# Designing a minibinder against a bacterial cupin type-2 domain-containing protein

Target sequence: MGRTGVAEDRHHSFAAASLEEVTAHGGARPILTRRVVGRTDSLNFIDLTVVPSGSDIGVHTHADDNEEIYVVVSGNATMRVDGRTIAVSPGDVVVNRPGGTHGLWNTGDEEVRLVVIEVPRGRAGRTVP

Starting binder: SRRRAVERLFARLRRAKTPQELPRIFQDFIRRYNRERGAMALEELAELIENYRRLREELFGGQ

Modelled complex:
């Protein structure tokens, strides 16, 4: 019921993942990705994603019913997040707000590894100081 | 101007001695440019990145 299955649904790694090649959001060059956690009560998904050097995740706008989080595990990239262009490095976390627009280009010389987490939106009427 | 800043960027990139210098120069530009000159239009960013990719290939892609 709420119990997860065998080891594959509780522990995931880039080294073990069976990544599939996709063109992400009309990007110019493909990326590699695997949905390692599917929808739960609290999550829409968690994906492990590898962006090879020179590849990209095309700029796209999210629906307003989710937030998406990129955790940069390795590599360096250039991101568009709403109206801002930022450089990201390992250890960075980028939050893509509901209705927000983002994209990512691997402008580095090594692959970029991301953990991509999407959560369903609750009511976001509270600002925490 | 943005055009001149981009021209200076590419002049620096062409003087790079190793492929590892290119991402460092490019990231430094992104961090400094947005802080100092305001947001870059998406079309301009896309063109910048494509030109960067082509230059990287030109300088070090024949390996």
């Amino acid at each position: 019921m709420g119990r997860t299955g065998v080891a594959e649904d509780r522990h995931h790694s880039f080294a073990a993942a069976s990544l599939e090649e996709v063109t992400a959001h009309g990007g110019a060059r493909p990326i590699l990705t695997r949905r390692v956690v599917g929808r739960t009560d609290s999550l829409n998904f968690i994906d492990l994603t590898v962006v090879p050097s020179g590849s990209d995740i095309g700029v796209h706008t999210h629906a307003d019913d989710n937030e998406e989080i990129y955790v940069v595990v390795s590599g360096n990239a250039t991101m568009r997040v709403d109206g801002r262009t930022i450089a990201v490095s390992p250890g960075d976390v980028v939050v893509n707000r509901p209705g927000g627009t983002h994209g990512l280009w691997n402008t580095g010389d090594e692959e970029v590894r991301l953990v991509v987490i999407e959560v369903p939106r609750g009511r976001a009427g509270r600002t925490v100081p | 101007s943005r055009r001149r800043a981009v021209e200076r960027l590419f002049a620096r990139l062409r003087r790079a001695k190793t492929p590892q210098e290119l991402p460092r120069i490019f990231q430094d530009f992104i961090r400094r440019y947005n802080r100092e000159r305001g947001a870059m239009a998406l079309e301009e960013l896309a063109e910048l990145i494509e030109n960067y990719r082509r230059l990287r290939e030109e300088l070090f892609g024949g390996q």

All structures and binding outcomes here are computational predictions, and none has been measured.

## Helices 2 and 3

What does P19L/I30A, both in binder helix 2, do to the starting design?

Result: Predicted affinity is far lower, with no reliable bound structure. Binder Pro19 only grazes target Asp109, but Ile30 packs against target Thr78, Thr85, Ile86 and Ala87. Shrinking it probably leaves a cavity, though Leu19 may contribute.

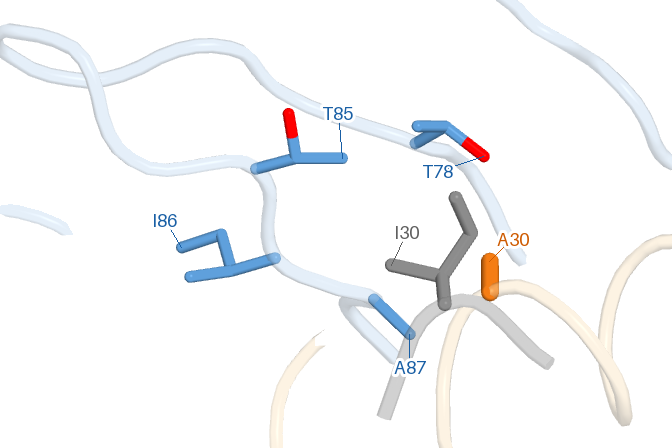
I30A beside target Thr78, Thr85, Ile86 and Ala87, with the old side chain gray, the new one orange and target residues blue. Here and below, any dashes link polar atoms that lie close in one sampled model; the discussion ignores those that don't recur across predictions.

Can each helix take a glutamine, as in F26Q/L45Q?

Result: The mutant is predicted to bind much worse and has no dependable placement. Binder Phe26 rests on target Thr107, and Leu45 on target Arg80, Thr85 and Trp105. Polar amides are probably poor substitutes for this hydrophobic packing.

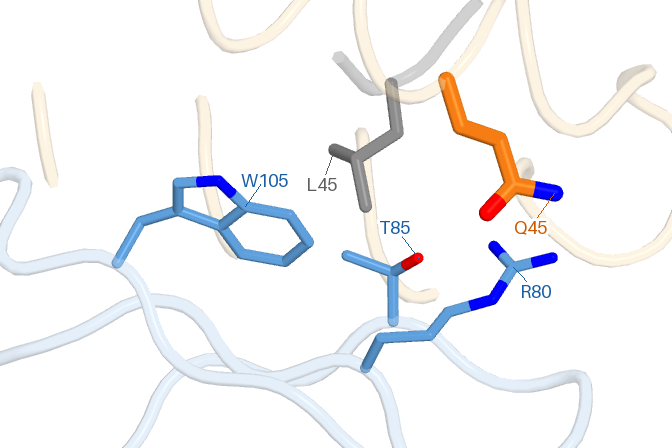
L45Q, overlaid on the earlier design's pose, with target Arg80, Thr85 and Trp105.

How does R37F/A46E, again one mutation per helix, fare?

Result: The pair is predicted to be beneficial and becomes the current lead. Neither original residue contacts the target steadily, nor does Phe37, and Glu46 only brushes target Trp105. The contacts do not explain the gain.

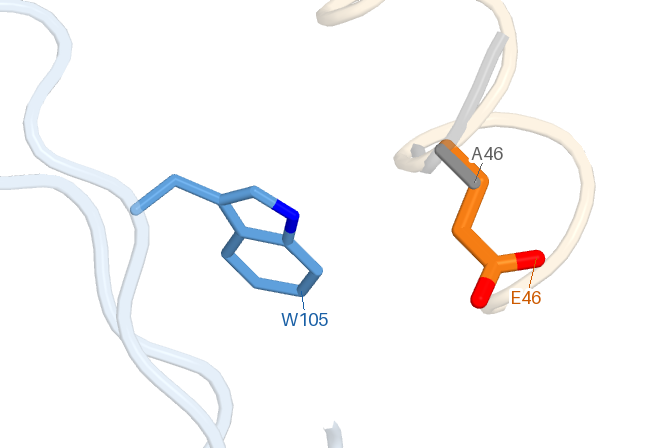
A46E near target Trp105.

What if one side chain grows and another shrinks, in P23Y/L45A?

Result: Predicted affinity is lower than the current lead's. Binder Pro23 packs on target Gly108 and Asp109; Tyr23 instead covers Asn76, Thr107 and Gly108 and hydrogen-bonds to the Ala77 backbone. However, Ala45 scarcely reaches leucine's partners, and binder Gln27 and Arg31 lose contacts. These losses may outweigh the additions.

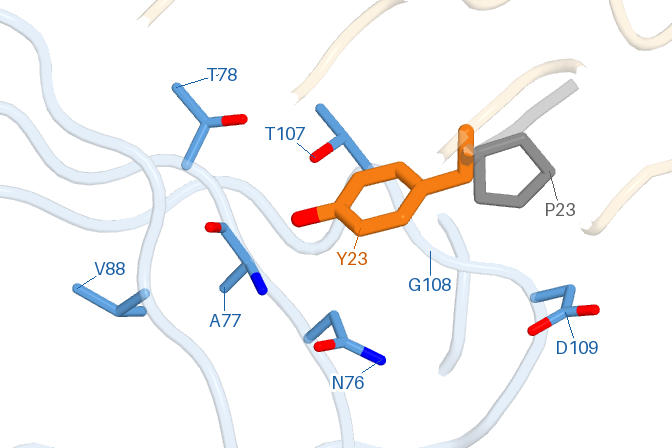
P23Y with target Asn76, Ala77, Thr78, Val88 and Thr107 to Asp109.

## The far end of helix 3 and the middle of helix 2

What follows from Y52E/R56N, late in helix 3?

Result: Binding is predicted to be much worse, and no confident complex forms. Binder Tyr52 packs on target Thr107 and hydrogen-bonds to its backbone, while Arg56 lies against target Asp109. Removing a ring and making the binder more negative probably suits this acidic loop poorly.

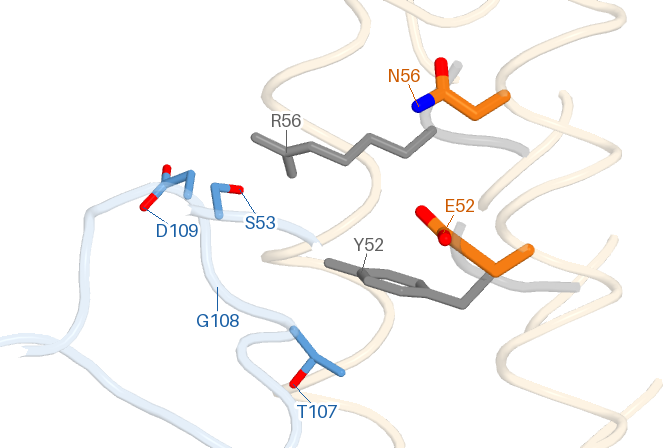
Y52E and R56N with target Ser53, Thr107, Gly108 and Asp109.

Does I30V/R31E/L42F/R56Y, spread across both helices, change the picture?

Result: It is predicted to be strongly deleterious, leaving the binding mode uncertain. Valine trims binder Ile30, which touches target Thr85 and Ile86, and phenylalanine adds bulk where Leu42 meets target Val59. The arginines against target Ala87 and Asp109 also go, so no single cause can be assigned.

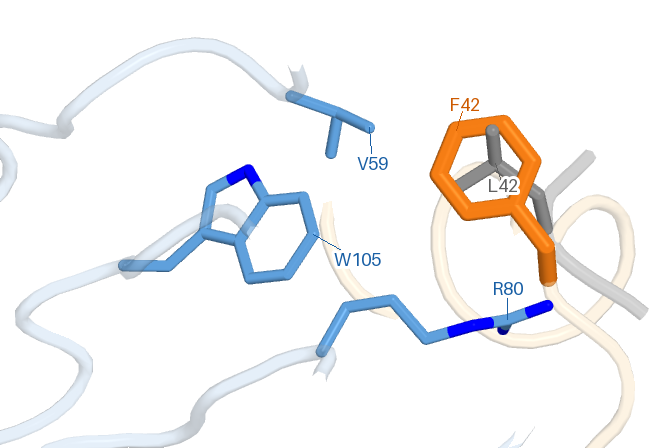
L42F with target Val59, Arg80 and Trp105.

What about two amides, in I30Q/R56N?

Result: Predicted affinity falls sharply, without a trustworthy docked structure. Gln30 brings a polar group to the packing site on target Thr85 and Ile86, and Asn56 lacks arginine's reach and charge near target Asp109. Either could be responsible.

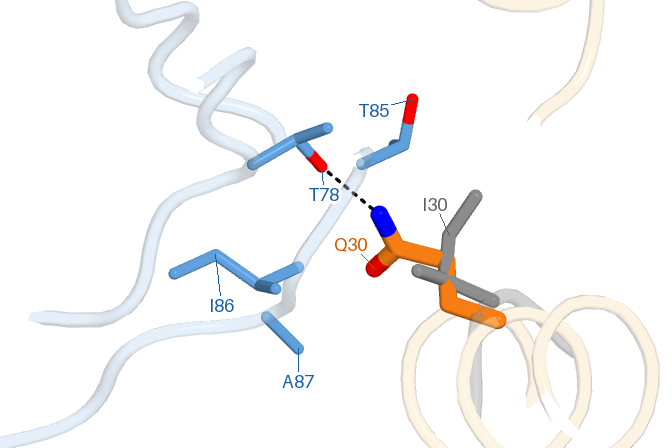
I30Q with target Thr78, Thr85, Ile86 and Ala87.

## Around the target's strands and neighboring loops

How does the current lead respond to Q27R/R31L/N34H/R53S, mostly along helix 2?

Result: The mutant is predicted to bind far worse and cannot be placed reliably. Binder Gln27, Asn34 and Arg53 hydrogen-bond to the backbones of target Val88, Thr85 and Gly54, respectively, and Arg31 packs on Ala87. Backbone partners demand precise geometry, which the replacements may not supply.

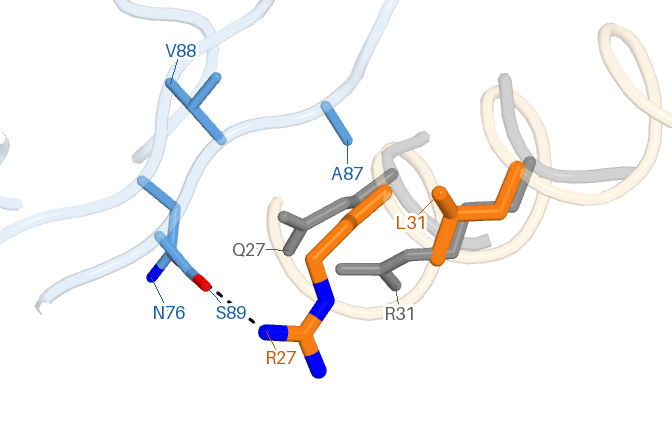
Q27R and R31L with target Asn76, Ala87, Val88 and Ser89.

Can two helix 2 amides become charged, in Q27D/N34K?

Result: Predicted affinity is lower. Asp27 still touches target Ala87 but loses the Asn76 packing and the Val88 backbone bond, plausibly because it is shorter and cannot donate a hydrogen bond. Lys34 gives up the bond to target Thr85 and approaches the like charge of target Arg84.

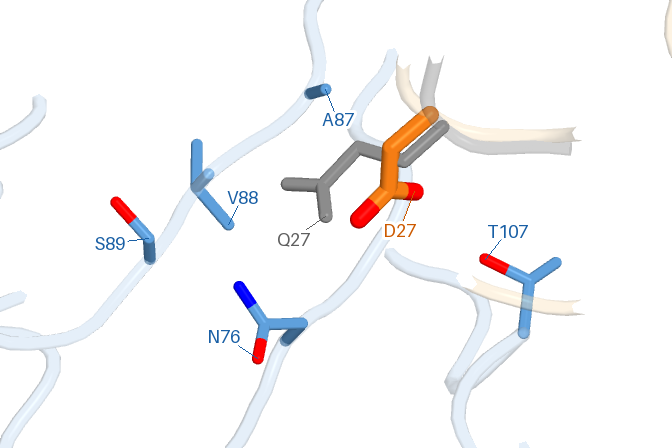
Q27D with target Asn76, Ala87, Val88, Ser89 and Thr107.

What happens with P23Y/A41L/L42Y/R53K, which includes the loop before helix 3?

Result: The combination is predicted to be highly deleterious, and no convincing complex emerges. Larger side chains replace binder Pro23, Ala41 and Leu42, near target Gly108, Arg80 and Val59, so crowding is plausible. Lys53 keeps a positive charge where arginine already sits near target Arg29.

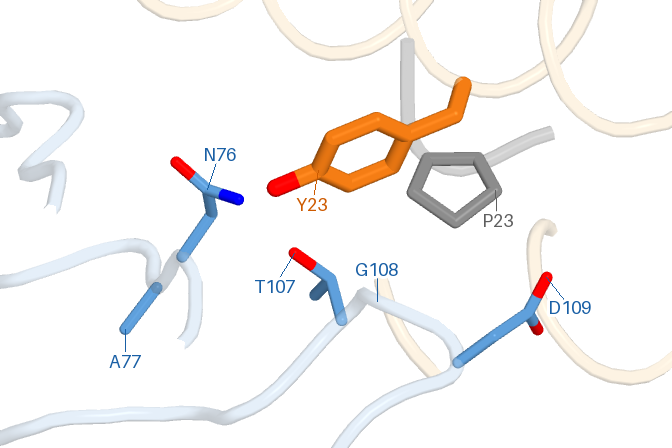
P23Y with target Asn76, Ala77, Thr107, Gly108 and Asp109.

Does Glu52 behave differently beside methionine, in Y52E/R56M?

Result: This mutant is also predicted to bind much worse than the current lead, with its position unresolved. Methionine offers length but no charge toward target Asp109, and tyrosine's contacts with target Thr107 are again given up. Both Glu52 mutants replace Arg56, so the effects remain entangled.

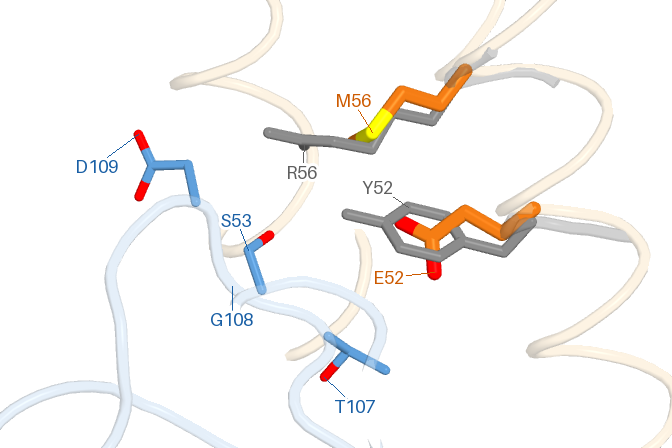
Y52E and R56M, overlaid on the earlier design's pose, with target Ser53 and Thr107 to Asp109.

What do rings do in the loop and helix 3, in M40Y/L45H?

Result: Predicted affinity is much lower. Binder Met40 bonds through its backbone to target Arg80, whereas Tyr40 packs on target Gly83. His45 keeps leucine's partners and adds a hydrogen bond to Arg80, but binder Gln27 trades its bond to target Val88 for Ala77, and Ile49 leaves target Thr107. The rings may displace the binder unfavorably.

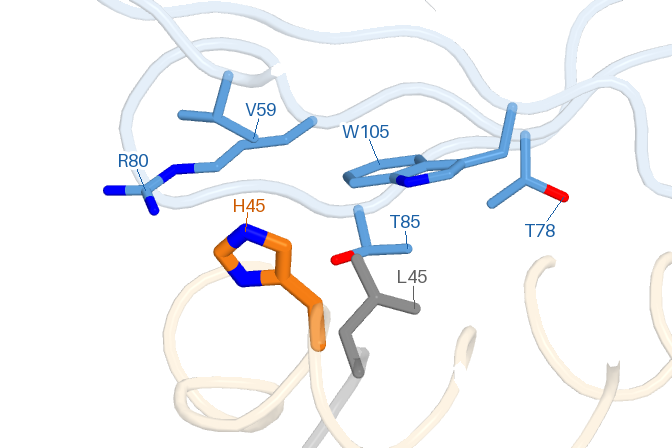
L45H with target Val59, Thr78, Arg80, Thr85 and Trp105.

Is there room on the two helices for Q27W/L45R?

Result: The pair is predicted to be severely deleterious, with no credible bound arrangement. Tryptophan is much bulkier than the glutamine fitted against target Asn76 and Ala87. Arg45 puts a positive charge in a packing site bordered by target Arg80, where repulsion is likely.

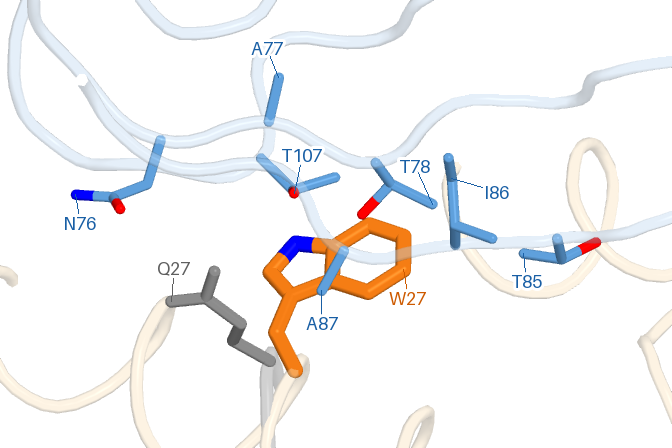
Q27W, overlaid on the earlier design's pose, with target Asn76 to Thr78, Thr85 to Ala87, and Thr107.

What does R31M/N34F/A41E/L42W do, on both sides of the loop?

Result: Binding is predicted to be far worse, and the placement is again uncertain. Met31 removes a charge beside target Ala87, and Phe34 cannot make asparagine's bond to target Thr85. Glu41 might complement target Arg80, but Trp42 could crowd target Val59.

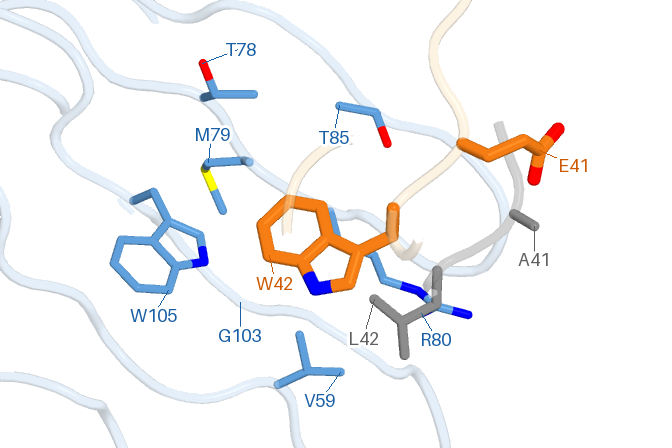
L42W and A41E with target Val59, Thr78 to Arg80, Thr85, Gly103 and Trp105.

## The edges of the interface

What does Q20R/P23A do at the start of helix 2?

Result: Predicted affinity is far higher, and this mutant becomes the current lead. Binder Gln20 hardly reaches target Asp109, while Arg20 packs against it and forms salt bridges with both Asp109 and Glu110. Ala23 keeps the target Gly108 contact, and binder Arg31 gains a hydrogen bond to target Ser89. Charge pairing is the likeliest explanation, although alanine may also favor the helix.

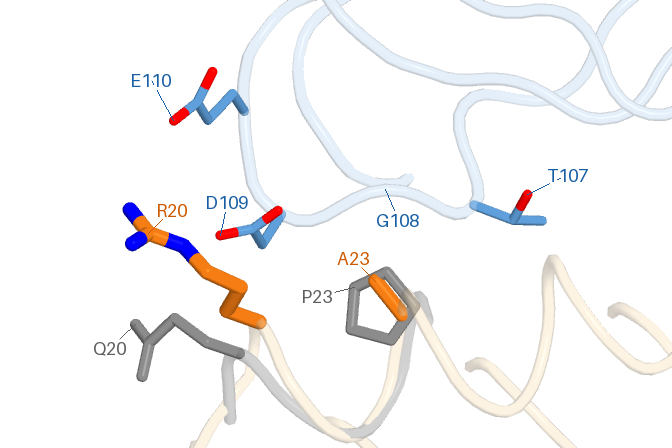
Q20R and P23A with target Thr107, Gly108, Asp109 and Glu110.

How does A5L/K17R/T18S/N34G, spanning helix 1 to helix 2, compare?

Result: It is predicted to bind better and takes over as the current lead. Binder positions 5, 17 and 18 have no steady target contact before or after. Gly34 loses the hydrogen bond to target Thr85, but binder Phe37 now packs on Thr85 and bonds to it through its backbone, and Gln27 bonds to target Asn76. Glycine may let the helix end settle closer, though its effect is not isolated.

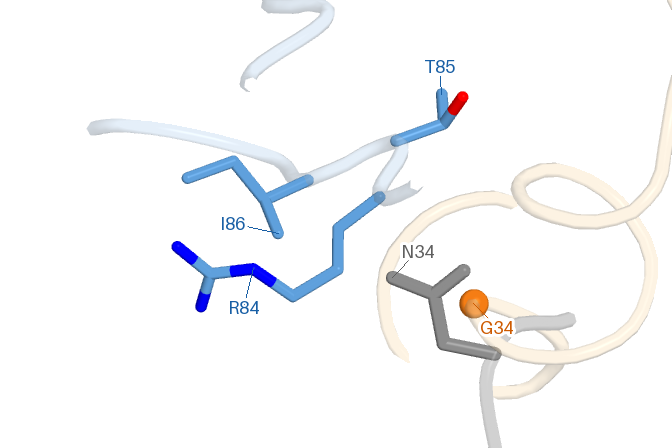
N34G with target Arg84, Thr85 and Ile86.

What about I49Y/G62P, in helix 3 and the binder's tail?

Result: The mutant is predicted to bind much worse and is not kept. Tyr49 retains isoleucine's packing on target Trp105, adds Thr107 and bonds to the Gly54 and Ser55 backbones. Yet binder Gln27 loses its bonds to target Asn76 and Ser89, and Phe37 its bond to Thr85. Position 62 has no steady contact either way, so the larger ring may be shifting helix 2 out of place.

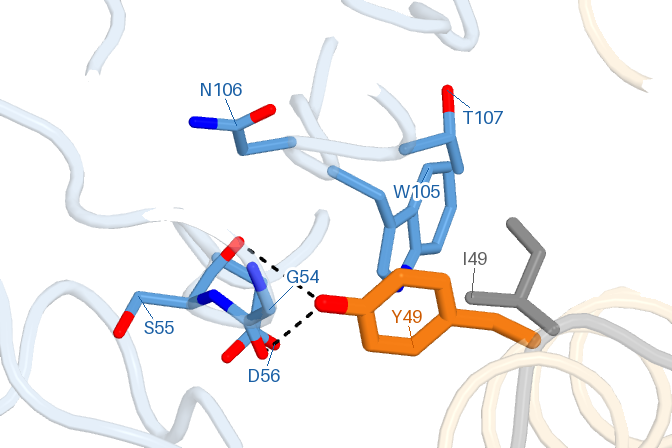
I49Y with target Gly54 to Asp56 and Trp105 to Thr107.

## What this target wants

The best design combines R37F/A46E, Q20R/P23A and A5L/K17R/T18S/N34G, and is predicted to bind far better than the start, with a confidently modelled interface.

Final binder: SRRRLVERLFARLRRARSPRELARIFQDFIRRYGREFGAMALEELEELIENYRRLREELFGGQ

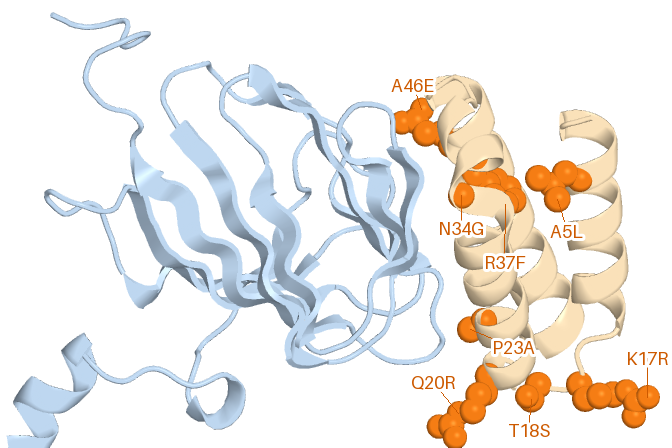
The whole final complex, with the target pale blue, the binder pale orange and side chains that differ from the start as orange spheres.

The predictions favor medium-sized hydrophobic side chains at the center: binder Ile30 on target Thr78 and Thr85 to Ala87, and Leu42, Leu45 and Ile49 around target Trp105. Aromatic binder residues Phe26 and Tyr52 cover target Thr107.

Around this core, they favor positive charge at binder positions 20 and 56 facing the target's acidic Asp109 loop, and glutamine at 27 for hydrogen bonds to target Asn76, Val88 and Ser89. Small residues at binder positions 23 and 34 accompany predicted gains, with Phe37 on target Thr85 and the nearby binder backbone bonding to target Arg80.

They disfavor shrinking or adding polarity to binder positions 30 and 45, bulky rings at 42 and 49, and positive charge facing target Arg80 or Arg84. Since every mutant carries several mutations, these preferences are inferences, and a new contact is best judged alongside those lost elsewhere.